Student: The target is a DUF4261 domain-containing protein from a Candidatus Woesearchaeota archaeon: MIPQLQQIFHSIIKSLEVLYVIEGVKPCARILVFEDESNKVLDFLNENKLSASISDFKVVKQNTQSEFYSDKSIKIPKDSPQKGYFFVYVSRGTETAEKAKIAEDNNKHKELGLLLGYPECCCEFFEKNFNEKNADLTLKILENSEGYNFSFYSNIAARHFDVSLLSHFPHSFGCEPSIEIAKSNLKAMHKHSKQLANMFSGILQSAVVYTMEEGIHLLRKYEKIGDEVIYGDVLTTTKNKLYFLLNSNRKLKIINKNNLIISDIDIKGSQYGVMVFE

The starting design is a 94-residue minibinder: KKKLFDFDLDDIDDLEEKLIMLWAAYQILRKIARKQGQHGMPMSFEEFLEQYLSEDELDELLELLKSMGLMDFFERMNAGEFDDDDDLDDFFFF

The two are predicted to dock like this:
Amino acid sequence: MIPQLQQIFHSIIKSLEVLYVIEGVKPCARILVFEDESNKVLDFLNENKLSASISDFKVVKQNTQSEFYSDKSIKIPKDSPQKGYFFVYVSRGTETAEKAKIAEDNNKHKELGLLLGYPECCCEFFEKNFNEKNADLTLKILENSEGYNFSFYSNIAARHFDVSLLSHFPHSFGCEPSIEIAKSNLKAMHKHSKQLANMFSGILQSAVVYTMEEGIHLLRKYEKIGDEVIYGDVLTTTKNKLYFLLNSNRKLKIINKNNLIISDIDIKGSQYGVMVFE
Amino acid sequence: KKKLFDFDLDDIDDLEEKLIMLWAAYQILRKIARKQGQHGMPMSFEEFLEQYLSEDELDELLELLKSMGLMDFFERMNAGEFDDDDDLDDFFFF
């Protein structure tokens, strides 16, 4: 099933969202689909006895710098000559996909999140904190979290590398309903591919240095000894000065969730986050 | 330089499982390249597979792709045809 989904969606994350709907662990999925692919996607979903609806608008992305996660997209009319992406809402054999489309069209953000299976606490967190100037809530989640040691199930920092078990911002990294969703998703993935599930679990079990403007850095194959993290390699969004510091030293000391030391260099501030996912 | 992914493929005797894992790893490689501002891949999908598979295993994999009706998709991915589709995945997260 996974190869056929990847052929259609060209993305492991999008493929897994549909897989979760097929397996009944997710009530509805919300997927971006390039408009030229929309008929092929809808035909595939119909052939697999899935209900689908499509947004009454398209989205296009504004140019942003590569180091910054951006939700700056522009809605354009469905009949615009400019090419863009539709949202496609997918559910198993009920009207849930149509309800999700209607909720989005009416800007019912909390209702939409609930229809997608997201916990109410996380939907409320999103409504309170998300806006055009605060589009990446990851450091806000960390602020709401106790300490810096978390379950790998909640590691949404890895989404920048197409690896995540969640498609929403948990209100904290300790959010129990979100962790239960991630566990159900991993079980569905493991049913279809043990090796993919093992690869995801391995990558998600990382230490993370998360920054607003200096990249996102996954420190893989780590060992934590007290407040020190020794790691095997670094996956990064940006090969910048911070990346080279992390990659050349292979060890850091955590002072708190906003403060770390690499080779006697003190990195501190609200623009920095450090997380250890176990 | 070592491989980006250090898979233990000797424990995997199912060729479809090898395909699924290597395909996903290649897509992660694509995402990394785009995040770093690269417009192409550092290598083709076939070149990526050659890092992990013997010539005989690659031939068997290509036959498996044919039998599954996935050769056209493989050839398009190998040519980099999907490199432009990824820009709005960040808006996916809700």

Where do they meet?

Tutor: The binder's first helix lays I20 against target I2, P3, S193 and L196, while binder E17 hydrogen-bonds to target S193 and binder K31 pairs with target D162. In the binder's tail, F92 and F93 lie near target S167, and F94 meets target H109, L112, G113 and F126. All structures and binding changes here are computed, with no experimental confirmation.

Student: With that binder as the baseline, what does Q27L+F93D+F94D do?

Tutor: This mutant is predicted to bind far more weakly. It has no reliable placement on the target. Leucine cannot reproduce Q27's hydrogen bonds to target Q6 and the I12 backbone, and aspartates probably suit the tail's largely nonpolar surroundings poorly. Their separate effects are unknown.

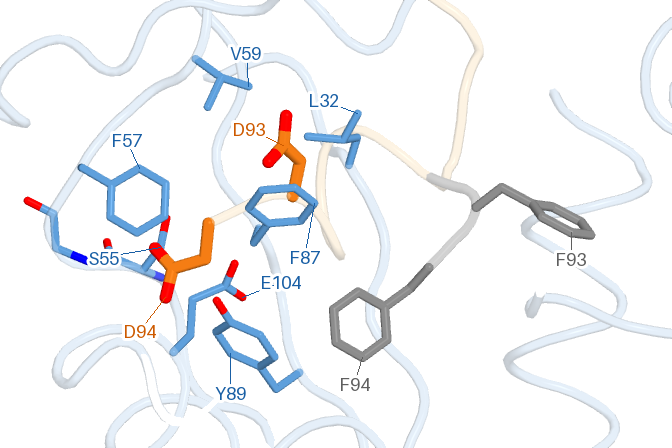
F93D+F94D overlaid on the baseline pose, with old side chains gray, new ones orange, and target residues including L32, F57 and F87 blue. Throughout, dashed lines are the polar contacts of just the one model drawn; only those that persist from model to model count as bonds in the text.

Student: And E17S+F94L?

Tutor: Much weaker binding is predicted, again without a dependable structure. Serine may be too short for E17's hydrogen bonds to target S193 and the K194 and Q195 backbone, while leucine may not fill the ring's space.

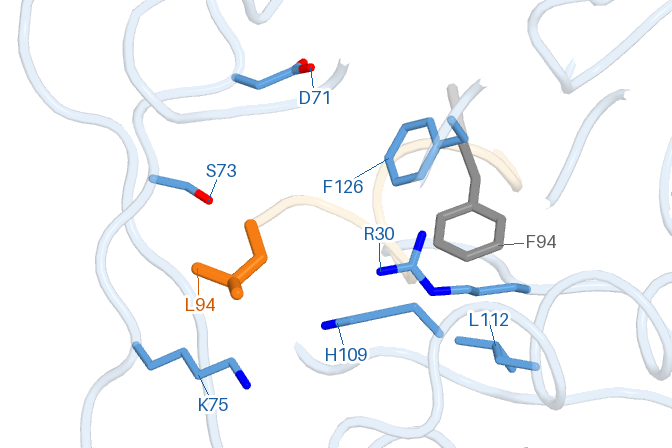
F94L overlaid on the baseline pose, with target H109, L112 and F126.

Student: What about A33L+F91E?

Tutor: It is predicted to bind more tightly and becomes the baseline. Position 33 makes no lasting target contact either way. F91 only grazes target Y69, whereas E91 rests against target L32, and binder F73 gains target H10. Either substitution could be responsible.

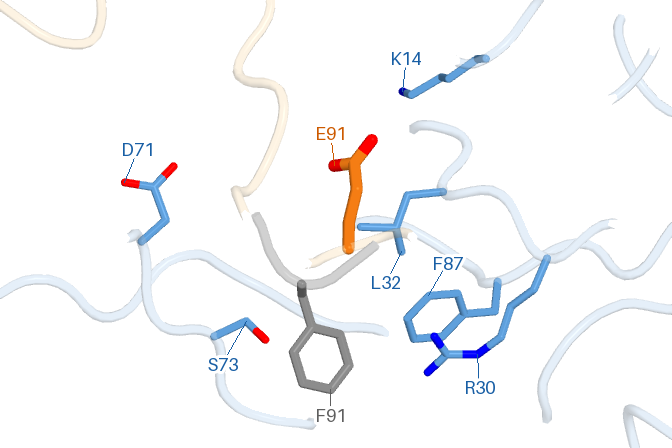
F91E with target R30, L32 and S73.

Student: How does L58I+F92D fare?

Tutor: It is expected to bind far more weakly. Position 58 stays off the interface. F92 lies against target I13 and S167, but D92 meets target L32 instead, and binder Q27 loses its hydrogen bond to target I12. Lost aromatic packing is a plausible cause.

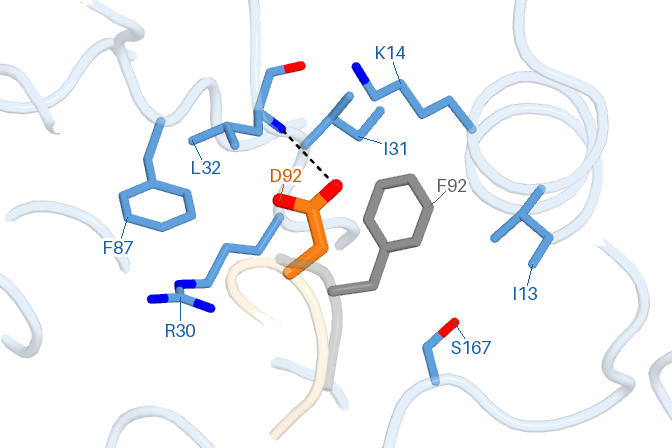
F92D with target I13, L32 and S167.

Student: What happens with E16L+I20Q?

Tutor: Predicted binding falls sharply. L16 leans more fully on target P3. Q20 hydrogen-bonds to target S193 but gives up target L196, while binder E17 loses its own bond to that serine. Glutamine may both sacrifice hydrophobic contact and compete with E17.

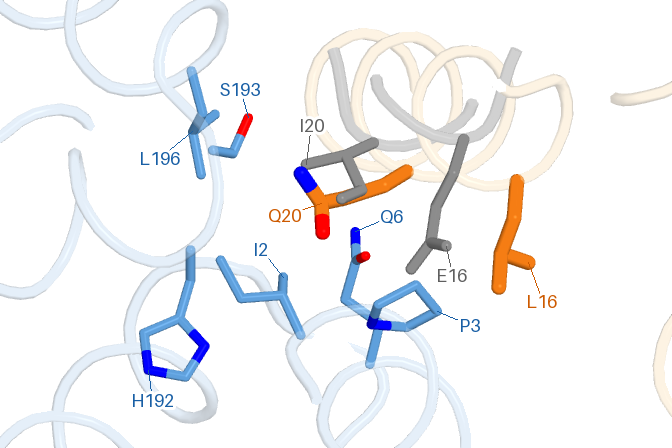
E16L+I20Q with target P3, S193 and L196.

Student: And I20V+D86I?

Tutor: This pair is predicted to bind much more weakly, and its placement is uncertain. Valine might reach target P3 and L196 less well. D86 has no stable target contact, but a branched hydrophobic replacement could disturb its helix.

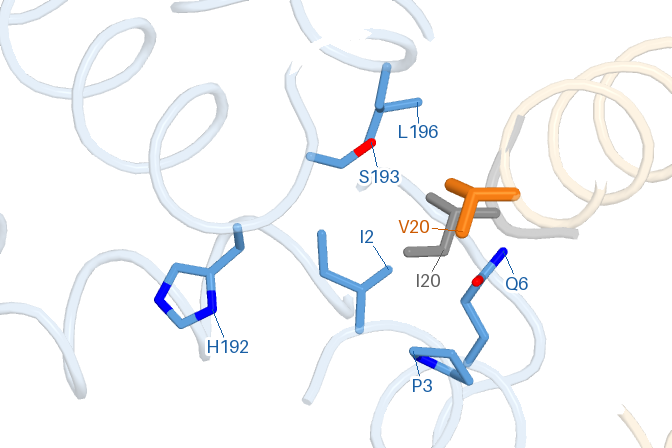
I20V overlaid on the baseline pose, with target I2, P3 and L196.

Student: What does F5D+F94S do?

Tutor: Binding is computed to be far weaker, with no trustworthy arrangement. F5 only brushes target I203 and R220, whereas F94 nestles among target L112, Y118 and F126. Losing that ring seems the likelier cause, though it isn't isolated.

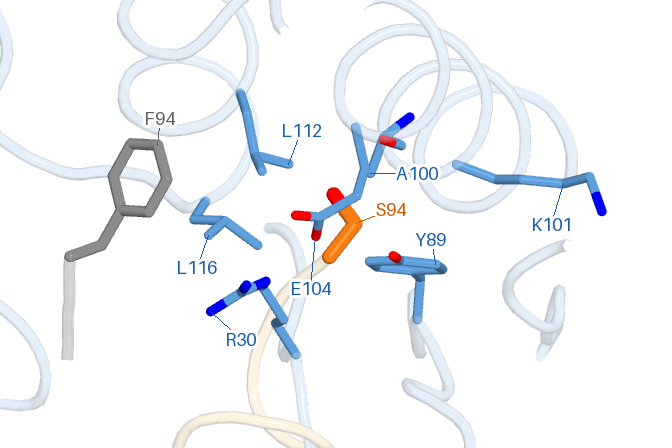
F94S overlaid on the baseline pose, with target Y89, L112 and L116.

Student: How about I28L+D87V+E91M?

Tutor: The mutant is predicted to bind far more weakly. In the baseline, I28 touches target V163, D87 skims target D71, and E91 meets target L32. The new side chains cannot be placed reliably, so contacts don't settle the cause.

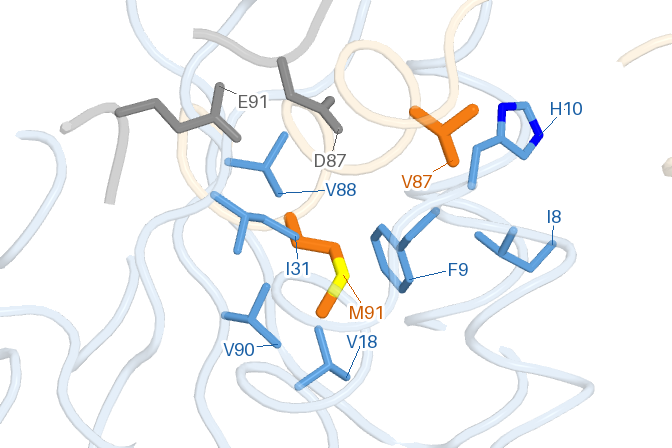
D87V+E91M overlaid on the baseline pose, with target F9, H10 and I31.

Student: And A25M+E91V?

Tutor: Predicted binding is about the same, so the baseline stays. Like alanine, M25 hardly reaches target M199. V91 trades target L32 for target I13 and E17, suggesting that glutamate isn't essential here.

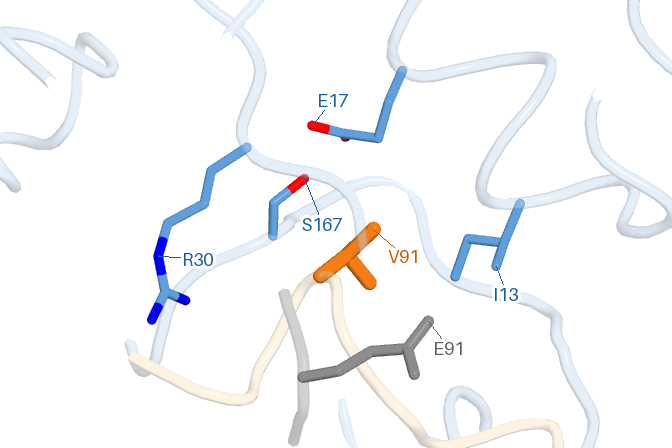
E91V with target I13 and E17, the baseline binder overlaid on the mutant's pose.

Student: What comes of M68E+F73Y+L88F?

Tutor: Little changes in predicted affinity, and none is kept. F88 retains leucine's contacts with target L32 and K61 and adds target V59, V60 and Y85. Y73 keeps target Q7 and H10, but E68 loses target P3. Gains and losses may cancel.

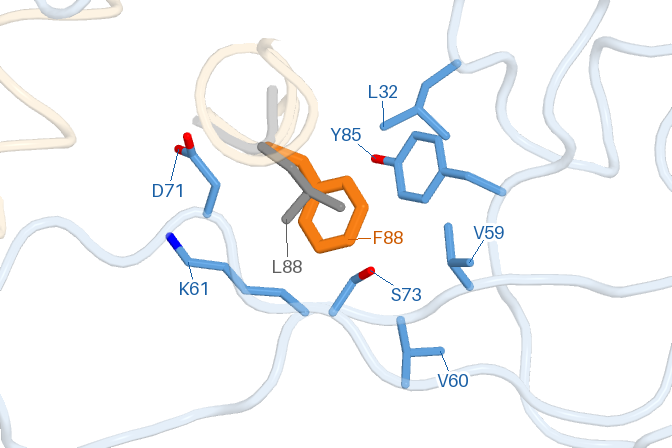
L88F with target V59, V60, K61 and Y85.

Student: And A24V+F73D+L88F?

Tutor: It is expected to bind about as tightly as the baseline, which stands. V24 sits against target I12, L196 and M199, which alanine only skims, and F88 again reaches further. D73 hydrogen-bonds to target Q7 but leaves target H10, and binder F94 loses target F126, perhaps offsetting the added packing.

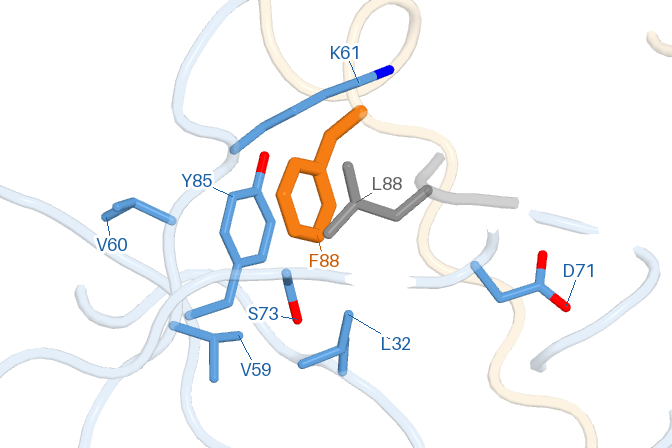
L88F with target L32, K61, S73 and Y85.

Student: What about L15P+W23L+L65I?

Tutor: This mutant is predicted to bind more tightly, and all three substitutions join the baseline. Positions 15 and 65 have no persistent target contact before or after. L23 keeps tryptophan's contact with target Q6 but loses target P3. Elsewhere, binder F5 gains packing with target I203, binder R76 a salt bridge to target E37, and binder D85 a hydrogen bond to target Y85, while some first-helix contacts disappear. The binder may settle differently, but no single substitution can be credited.

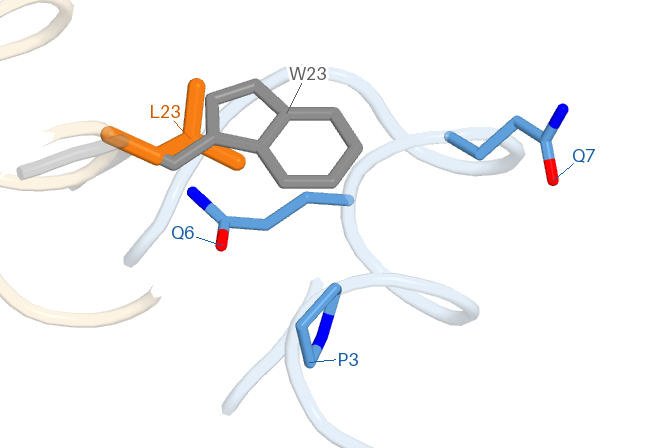
W23L with target P3, Q6 and Q7.

Student: How does I20Q+I28Q+F93D compare?

Tutor: It is modelled as binding far more weakly, without a credible bound structure. In the baseline, I20 meets target P3 and L196, I28 meets target V163, and F93 meets target I156, L166 and F169. Making all three polar probably undermines that hydrophobic packing.

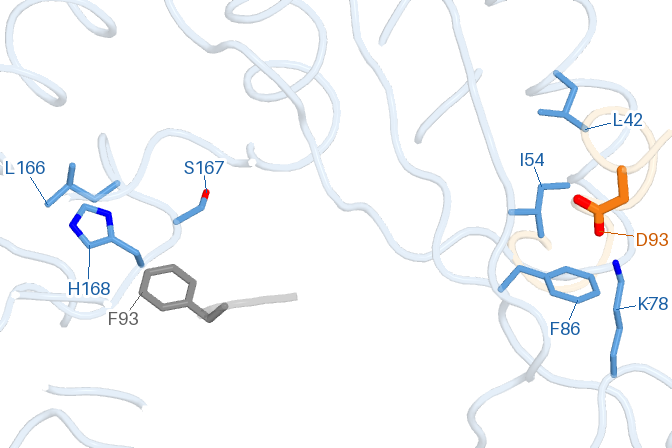
F93D overlaid on the baseline pose, with target L166, S167 and H168.

Student: And A24W+I32R?

Tutor: Weaker binding is predicted. W24 reaches target I12, V163, M199 and I203, where alanine makes scant contact, but R32 largely loses isoleucine's hold on target F161 and L235. A charge may suit that patch poorly, or tryptophan's bulk may shift the helix.

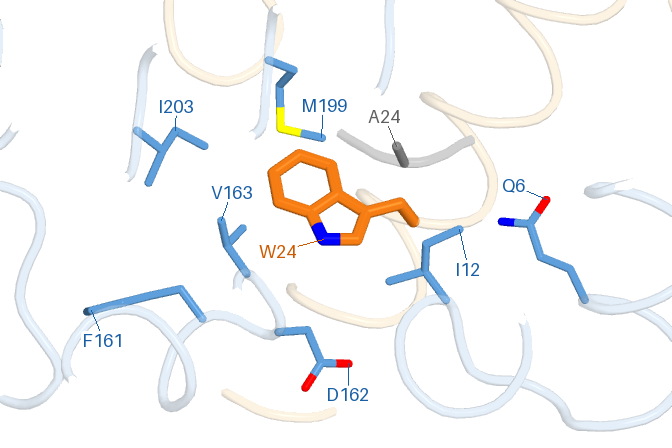
A24W with target I12, V163, M199 and I203.

Student: Which design comes out best overall?

Tutor: The one carrying L15P+W23L+A33L+L65I+F91E, predicted to bind more tightly than the start: KKKLFDFDLDDIDDPEEKLIMLLAAYQILRKILRKQGQHGMPMSFEEFLEQYLSEDELDELLELIKSMGLMDFFERMNAGEFDDDDDLDDEFFF

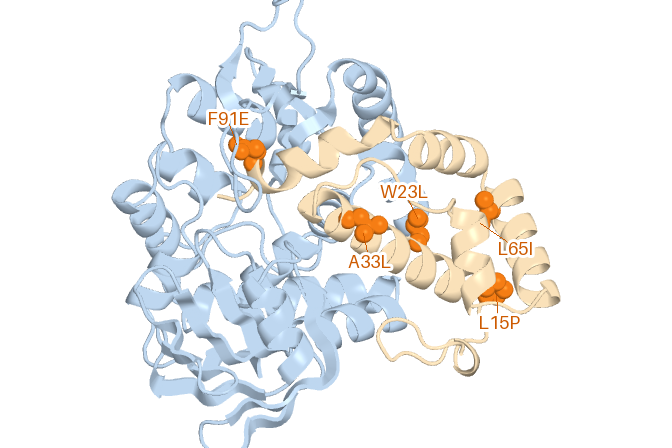
The whole final complex, with the target pale blue, the binder pale orange, and side chains that differ from the start as orange spheres.

Student: So what does this target want from a binder?

Tutor: The predictions favor an aromatic tail: F92 against target I13, F93 against target I156 and F169, and F94 against target L112 and F126. Along the first helix, they favor isoleucines at 20, 28 and 32, facing target L196, V163 and F161 respectively. The best design also keeps binder E17 hydrogen-bonded to target S193 and binder K31 paired with target D162.

Binder positions 23, 73, 88 and 91 appear more tolerant, although extra contacts alone don't ensure tighter predicted binding. The predictions argue against making the tail rings or those isoleucines polar or charged, and even mutants with conservative changes there fare poorly. Because every mutant combines substitutions, these preferences remain inferences.